The binder covered a patch of loops and short stretches of strand on a MOSC domain-containing protein from an unclassified Nocardioides, a surface where hydrophobic side chains lay beside exposed backbone groups. The structures and binding effects described here, however plausible, were computed and not measured.

The target sequence was: MPQFAFDIADVVDLGDDHEGITLIGPPIGTSGGLEIGDTLLVPTVEGDHTPCECVGFPLVDLGPERASWVRVSVGGVMLDEVLVGARATRQA

The binder, a nanobody, started as: QVQLVETGGGLVQPGGSLRLSCTASGFTISTYAMTWYRQAPGKQRELVAVISSNGKYTNYTDSVRGRFTISRDNTKNMVYLQMNSLKPEDTAVYYCNVYASDSWGQGTQVTVSS

Backbone model:
Amino acid sequence: MPQFAFDIADVVDLGDDHEGITLIGPPIGTSGGLEIGDTLLVPTVEGDHTPCECVGFPLVDLGPERASWVRVSVGGVMLDEVLVGARATRQA
Amino acid sequence: QVQLVETGGGLVQPGGSLRLSCTASGFTISTYAMTWYRQAPGKQRELVAVISSNGKYTNYTDSVRGRFTISRDNTKNMVYLQMNSLKPEDTAVYYCNVYASDSWGQGTQVTVSS
Repeated sequence: MPQFAFDIADVVDLGDDHEGITLIGPPIGTSGGLEIGDTLLVPTVEGDHTPCECVGFPLVDLGPERASWVRVSVGGVMLDEVLVGARATRQA
Repeated sequence: QVQLVETGGGLVQPGGSLRLSCTASGFTISTYAMTWYRQAPGKQRELVAVISSNGKYTNYTDSVRGRFTISRDNTKNMVYLQMNSLKPEDTAVYYCNVYASDSWGQGTQVTVSS
């Protein structure tokens, strides 16, 4: 399967009825894609990776420069645990 | 050769409707979430709508929610965007793609003008 990855530029909690936390960042130029139910390996501030389930694609407004950026909600990790600036990858 | 071809664009008056189609060839869409993007003159491409592989999860940007409907027909390898209550702000080239892919077709022009 094609590898999917993106560099995490921001992490937000959309609150309300949104499941999980939302990872935001520019996609890496490898084809393939991301689907609900995929496992992302999310880098953490502890230095490891946590497997997280993709549970949603919130289409939040990020401004014109970032209109095509990834916006993916994941379960299984807390907002403060995510290492911003590091790369999340889809597990095969 | 993997290809996505967008059709169905045109010139329409405000308040009108269009239905865009996206035909995939060289791969099957049945296991992928699919998206529509648009790019207005002088702006970067933006996400408009997303649909999961089985069609049960959909989501939209706030500017189109309630007016646009994304759908798919996996047996025909096609994705659609039904666009209602069109506004001049919807004027753009519309592209379909696999979610978060950087491979692009030519798109289809939608122009909403009185």

Residues are numbered sequentially along each chain, not by an antibody scheme. Initially, the binder's CDR2 lay across target Ile36, Phe57 and Leu59, CDR1 met target Glu35, and CDR3 reached target Phe4, Gly29, Phe57 and Arg71. The framework ran along the target loop from Pro64 to Ser68. Each mutant was made from, and compared with, the best design so far, called the parent sequence.

The first mutant carried Tyr57Phe in CDR2. The binder's tyrosine had rested against target Ile36, Gly56 and Phe57 and hydrogen-bonded to the backbone of that phenylalanine. With Tyr57Phe introduced, the predicted verdict for binding was severe impairment. The mutant could not be placed reliably on the target. Since phenylalanine lacks only the hydroxyl, the hydrogen bond probably mattered.

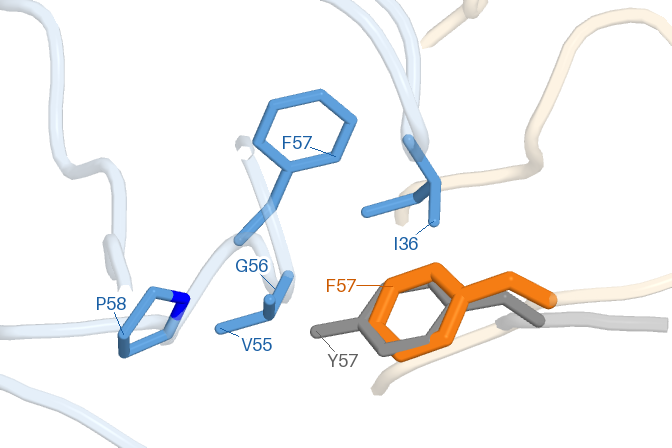
Tyr57Phe is shown with the old side chain in gray, the new one in orange, and target residues including Ile36, Gly56 and Phe57 in blue. Dashes in these pictures mark polar contacts in a single prediction; only those that persist from model to model count as bonds in the text.

Val98Thr and Asp102Gln came together in CDR3, where the valine had grazed target Gly33 and the aspartate had lain against target Gly29. For modelled binding, the pair was highly detrimental. No dependable pose emerged, and the effect of making position 98 polar could not be separated from that of removing the charge at 102.

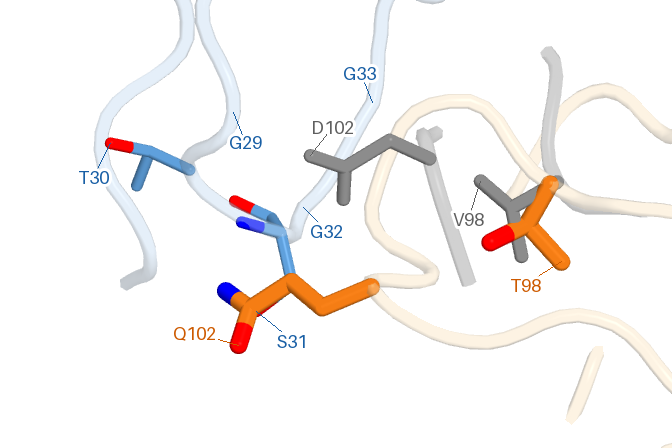
Val98Thr and Asp102Gln are overlaid on the parent's pose beside target Gly29 through Gly33.

Tyr57Lys put a flexible, positively charged chain in place of the ring that had covered target Ile36, Gly56 and Phe57. The short version was that much worse binding was expected. No credible complex was found. Lysine can donate hydrogen bonds, but presumably could not supply a flat packing face or hold its donor steady.

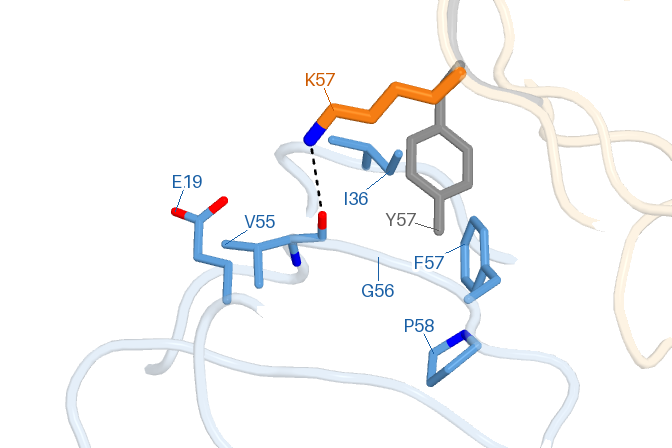
Tyr57Lys is shown with target Glu19, Ile36 and Val55 through Pro58.

Tyr57His offered a smaller, polar ring where the tyrosine had bonded to the backbone of target Phe57. In silico, it lowered affinity for the target. Histidine kept the contact with target Ile36 but not those with Gly56 and Phe57, perhaps because it was too short. Elsewhere, binder Ser53 settled against target Glu35, and binder Gln44 left target Pro64.

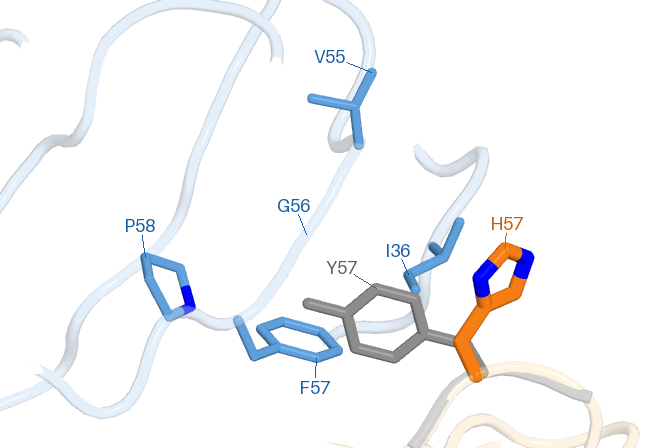
Tyr57His is shown beside target Ile36 and Val55 through Pro58.

Thr31Gly removed a CDR1 side chain that had only brushed target Glu35. With glycine introduced, the computed verdict was essentially no change, and the substitution was not kept. The glycine made no consistent contact, suggesting that this position contributed little to the interface.

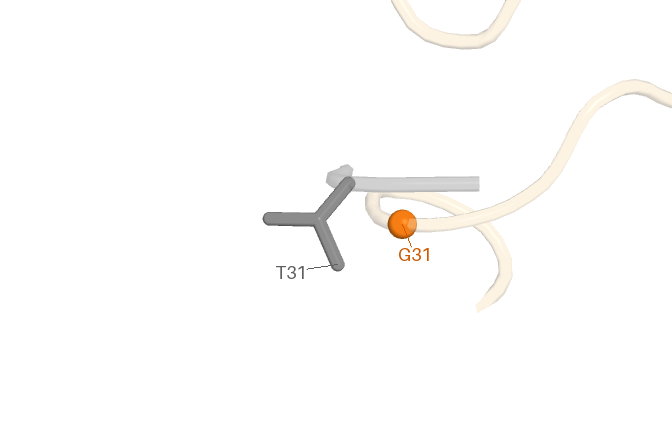
Thr31Gly is shown with no target residue near enough to be drawn.

The next mutant combined Tyr57Thr, at the contact with target Ile36, Gly56 and Phe57, and Asp102Trp, at the contact with target Gly29. For predicted binding, the combination was strongly detrimental. Its position on the target was uncertain. Losing the tyrosine could have been enough, given the earlier mutants, but the bulky tryptophan's share was unknown.

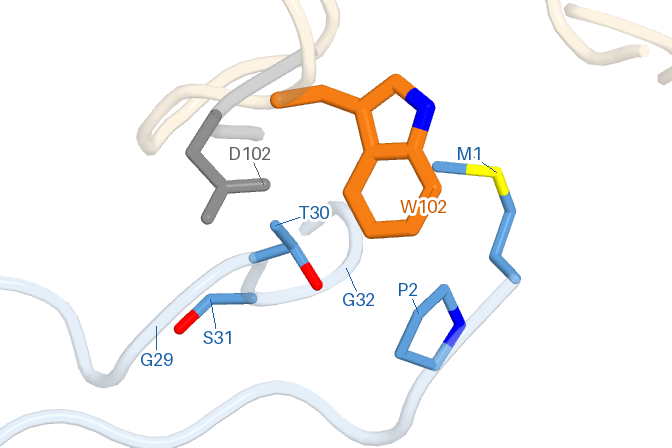
Asp102Trp is shown with target Met1, Pro2 and Gly29 through Gly32.

Tyr99Glu changed a CDR3 residue that had leaned on target Phe57 and hydrogen-bonded to the backbone of target Arg71. In short, the prediction was far worse binding. No trustworthy pose remained. Glutamate probably sacrificed aromatic packing while bringing a charge, which is costly to bury, to a hydrophobic spot.

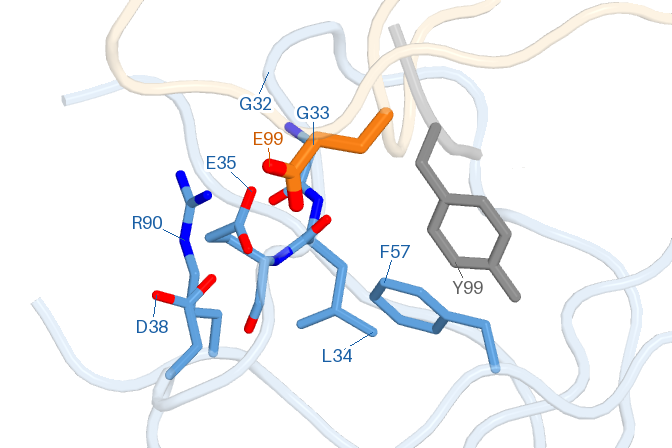
Tyr99Glu is overlaid on the parent's pose near target residues including Leu34, Glu35 and Phe57.

Ala100Gly and Asp102Gly removed CDR3 side chains at positions that had touched target Phe4 and Gly29, respectively. In silico, the pair raised affinity, and this mutant became the parent sequence. Binder Gly100 hydrogen-bonded through its backbone to target Ser31, while Gly102 only skimmed target Ile28, Gly29 and Ser31. Beyond CDR3, binder Tyr32 met target Met1, binder Ala33 formed a backbone hydrogen bond with target Leu34, and binder Ser53 closed against target Glu35. Glycine's small size and flexibility may have let the binder sit closer to this glycine-rich target loop, though neither substitution was tested alone.

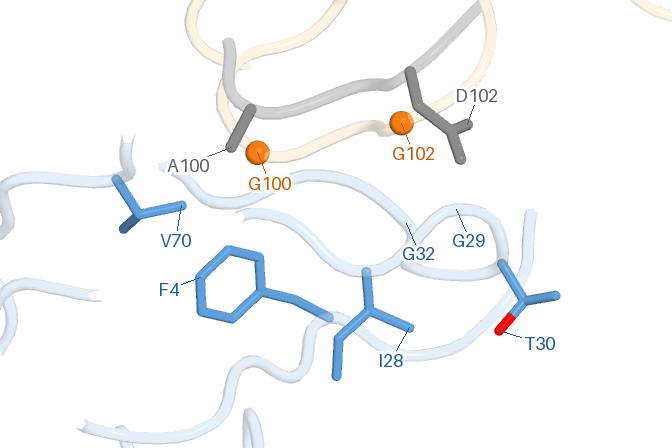
Ala100Gly and Asp102Gly are shown with target residues including Phe4, Ile28 and Gly29.

Asn59Pro replaced a CDR2 asparagine that had hydrogen-bonded to the backbone of target Phe57 and touched target Leu59. With proline introduced, the predicted verdict was no appreciable change, so the parent sequence stood. Proline kept only the leucine contact. Binder Tyr99 reached target Val70, and binder Gly102 and Ser103 gained hydrogen bonds to target Ile28 and Gly29, respectively. However, binder Thr61 parted from target Leu59, and binder Gly100 lost its bond to target Ser31. These gains and losses may have cancelled.

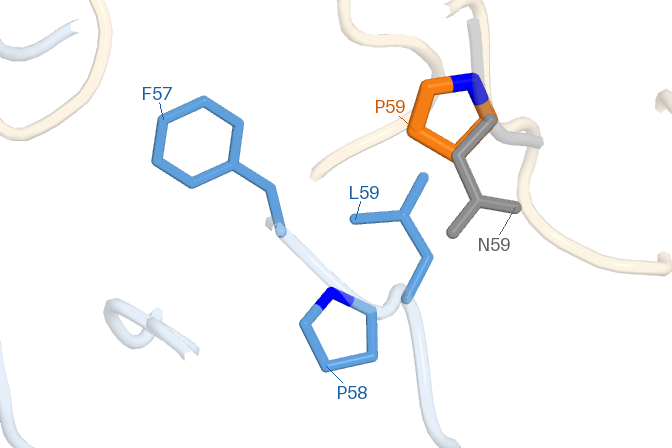
Asn59Pro is shown beside target Phe57, Pro58 and Leu59.

Ser101Tyr enlarged a CDR3 residue that had made only glancing contact with target Ser31 and Gly32. For computed binding, it was beneficial, and it was carried forward. The tyrosine lay against target Met1 and Gly32, and its backbone hydrogen-bonded to that of Gly32. Binder Tyr99 also gained contact with target Phe4 and Leu34. The ring probably covered surface that serine could not reach, which may have steadied the loop.

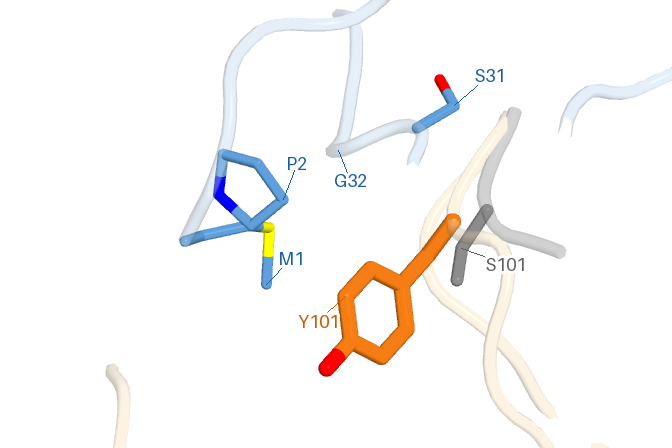
Ser101Tyr is shown with target Met1, Pro2, Ser31 and Gly32.

Tyr57Asp placed a short, acidic side chain where the tyrosine still spanned target Ile36, Gly56 and Phe57. The short version was a prediction of worse binding. Aspartate retained only target Ile36, and binder Tyr99 lost its packing against target Leu34. Like histidine, aspartate apparently lacked the reach to bond to the target backbone. The contacts did not explain why both cost less than phenylalanine, although aspartate was tested in a different parent sequence.

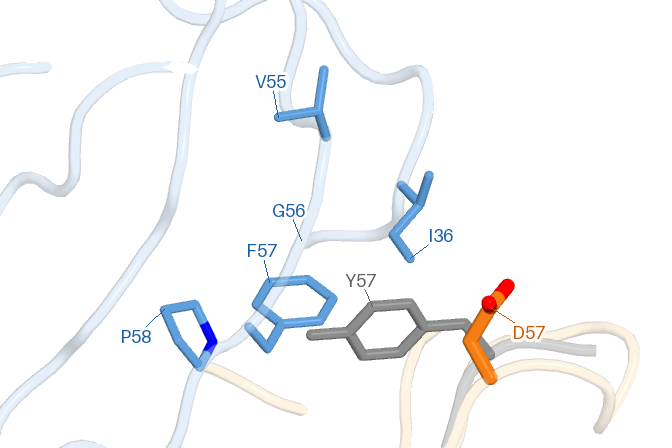
Tyr57Asp is shown next to target Ile36 and Val55 through Pro58.

Ser53His and Tyr57Ala were paired in CDR2. The serine had touched target Glu35 and hydrogen-bonded to it through both backbone and side chain, while the tyrosine had covered target Ile36, Gly56 and Phe57. In silico, the pair sharply lowered affinity. Histidine kept the packing and backbone bond but lost the side-chain bond, alanine scarcely reached target Ile36, and binder Tyr99 no longer packed against target Leu34. Either substitution could have contributed to the decline.

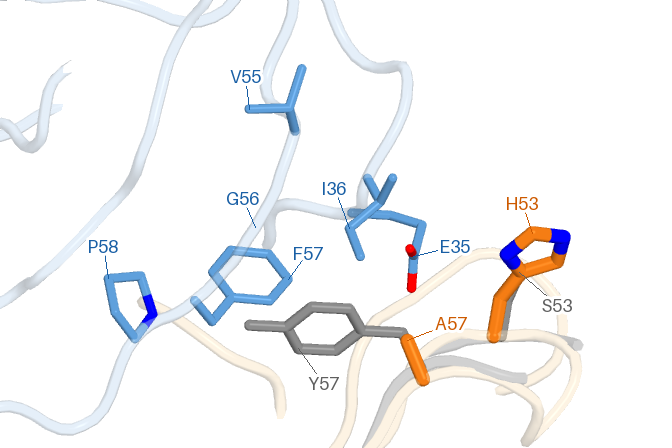
Ser53His and Tyr57Ala are shown with target Glu35, Ile36 and Val55 through Pro58.

Asn59Ala trimmed the binder side chain that had bonded to the backbone of target Phe57 and lain beside target Leu59. With alanine introduced, the predicted verdict was improvement, and this mutant became the parent sequence. Alanine kept the leucine contact without the hydrogen bond, and binder Tyr99 lost its packing against target Leu34. No new contact explained the gain. A small nonpolar group may have suited the leucine better than an amide, with proline's rigid ring perhaps offsetting that advantage in the earlier mutant.

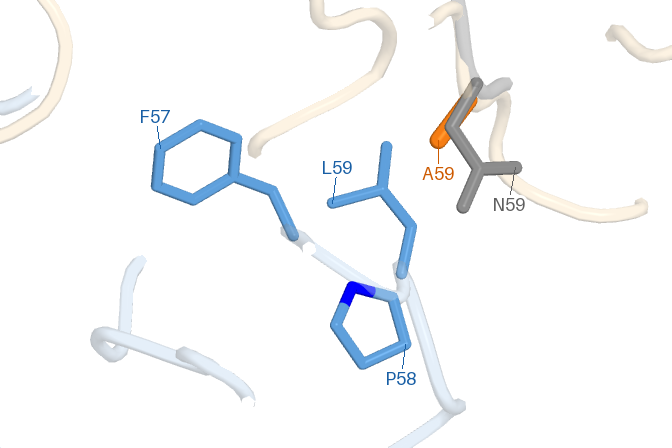
Asn59Ala is shown with target Phe57, Pro58 and Leu59.

Phe27Trp enlarged a CDR1 ring that had rested on target Met1. For modelled binding, it was detrimental. Tryptophan still touched the methionine, and binder Ser52 gained contact with target Ile36. However, binder Val98 lost target Met1, and the backbone bonds from binder Ala33 to target Leu34 and from binder Tyr101 to target Gly32 disappeared. The larger ring may have wedged these backbones apart.

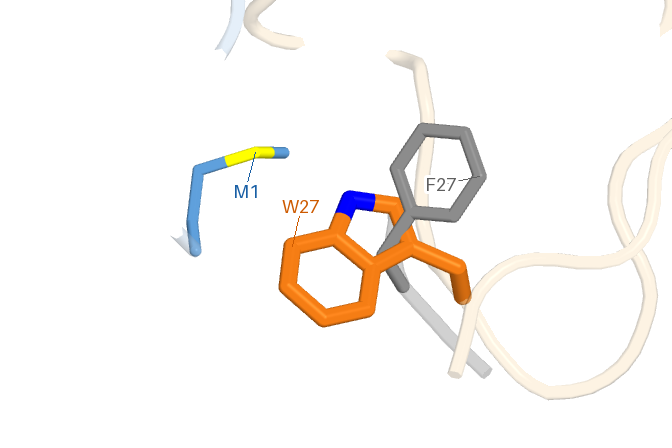
Phe27Trp is shown beside target Met1.

Val50Met lengthened a CDR2 side chain that had sat against target Phe57 and Leu59. Put briefly, much worse binding was expected. The mutant had no reliable placement. Because methionine is also hydrophobic, the likely problem was its length and shape in a space fitted to valine.

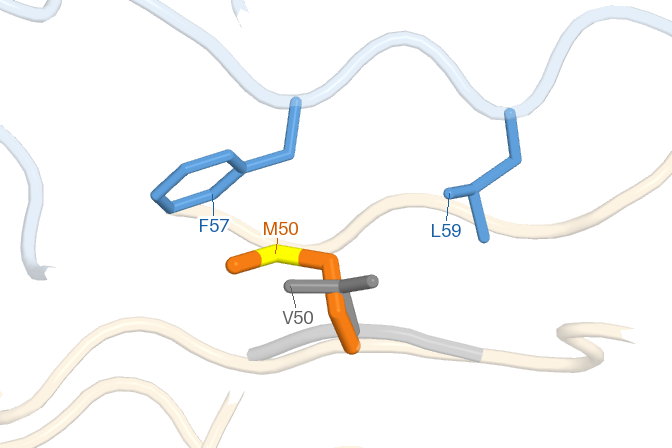
Val50Met is shown with target Phe57 and Leu59.

Val50Arg brought a long, charged side chain to the valine's contact with target Phe57 and Leu59. In silico, it greatly lowered affinity. Again no convincing complex emerged. Crowding would account for both substitutions at this position, with burial of a charge a possible further cost here.

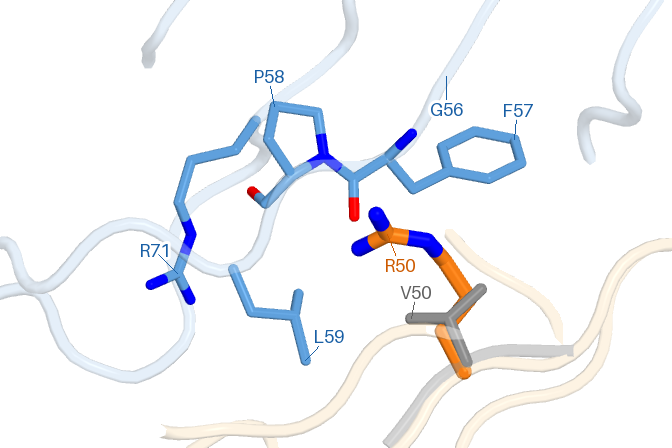
Val50Arg is overlaid on the parent's pose near target Gly56 through Leu59 and Arg71.

The best design overall carried Asn59Ala, Ala100Gly, Ser101Tyr and Asp102Gly. It was predicted to bind far better than the starting nanobody, and its interface was modelled with confidence.

Its sequence was: QVQLVETGGGLVQPGGSLRLSCTASGFTISTYAMTWYRQAPGKQRELVAVISSNGKYTAYTDSVRGRFTISRDNTKNMVYLQMNSLKPEDTAVYYCNVYGYGSWGQGTQVTVSS

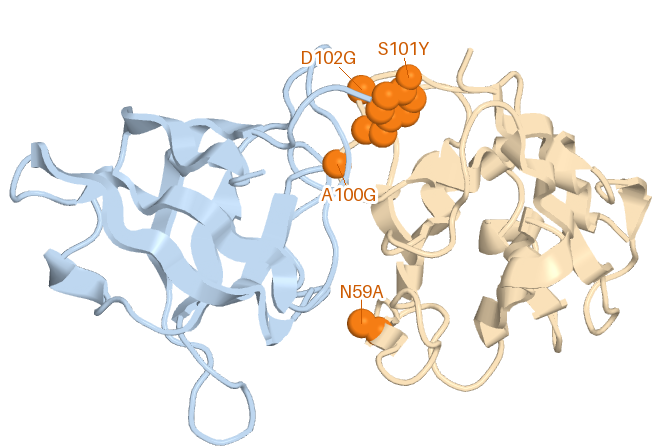
The final complex is shown with the target in pale blue, the binder in pale orange, and the side chains that differ from the start as orange spheres.

Taken together, the predictions favored a binder that enclosed target Phe57 with tyrosines at positions 57 and 99, each combining ring packing with a hydrogen bond to the target backbone, and with a compact valine at 50. Beside target Leu59, they preferred a small, nonpolar alanine at binder position 59. In CDR3, they favored a tyrosine at 101 flanked by glycines, which reached target Met1 and bonded through the backbone to target Ser31 and Gly32. Binder Ala33 and Ser53 held target Leu34 and Glu35, while framework Arg45 and Leu47 paired with the backbone of target Ser68 and Ala67, although side-chain preferences at these positions were not isolated. The predictions argued against replacing binder Tyr57, even with another aromatic residue, making position 99 acidic, lengthening the side chain at 50, or enlarging the ring at 27.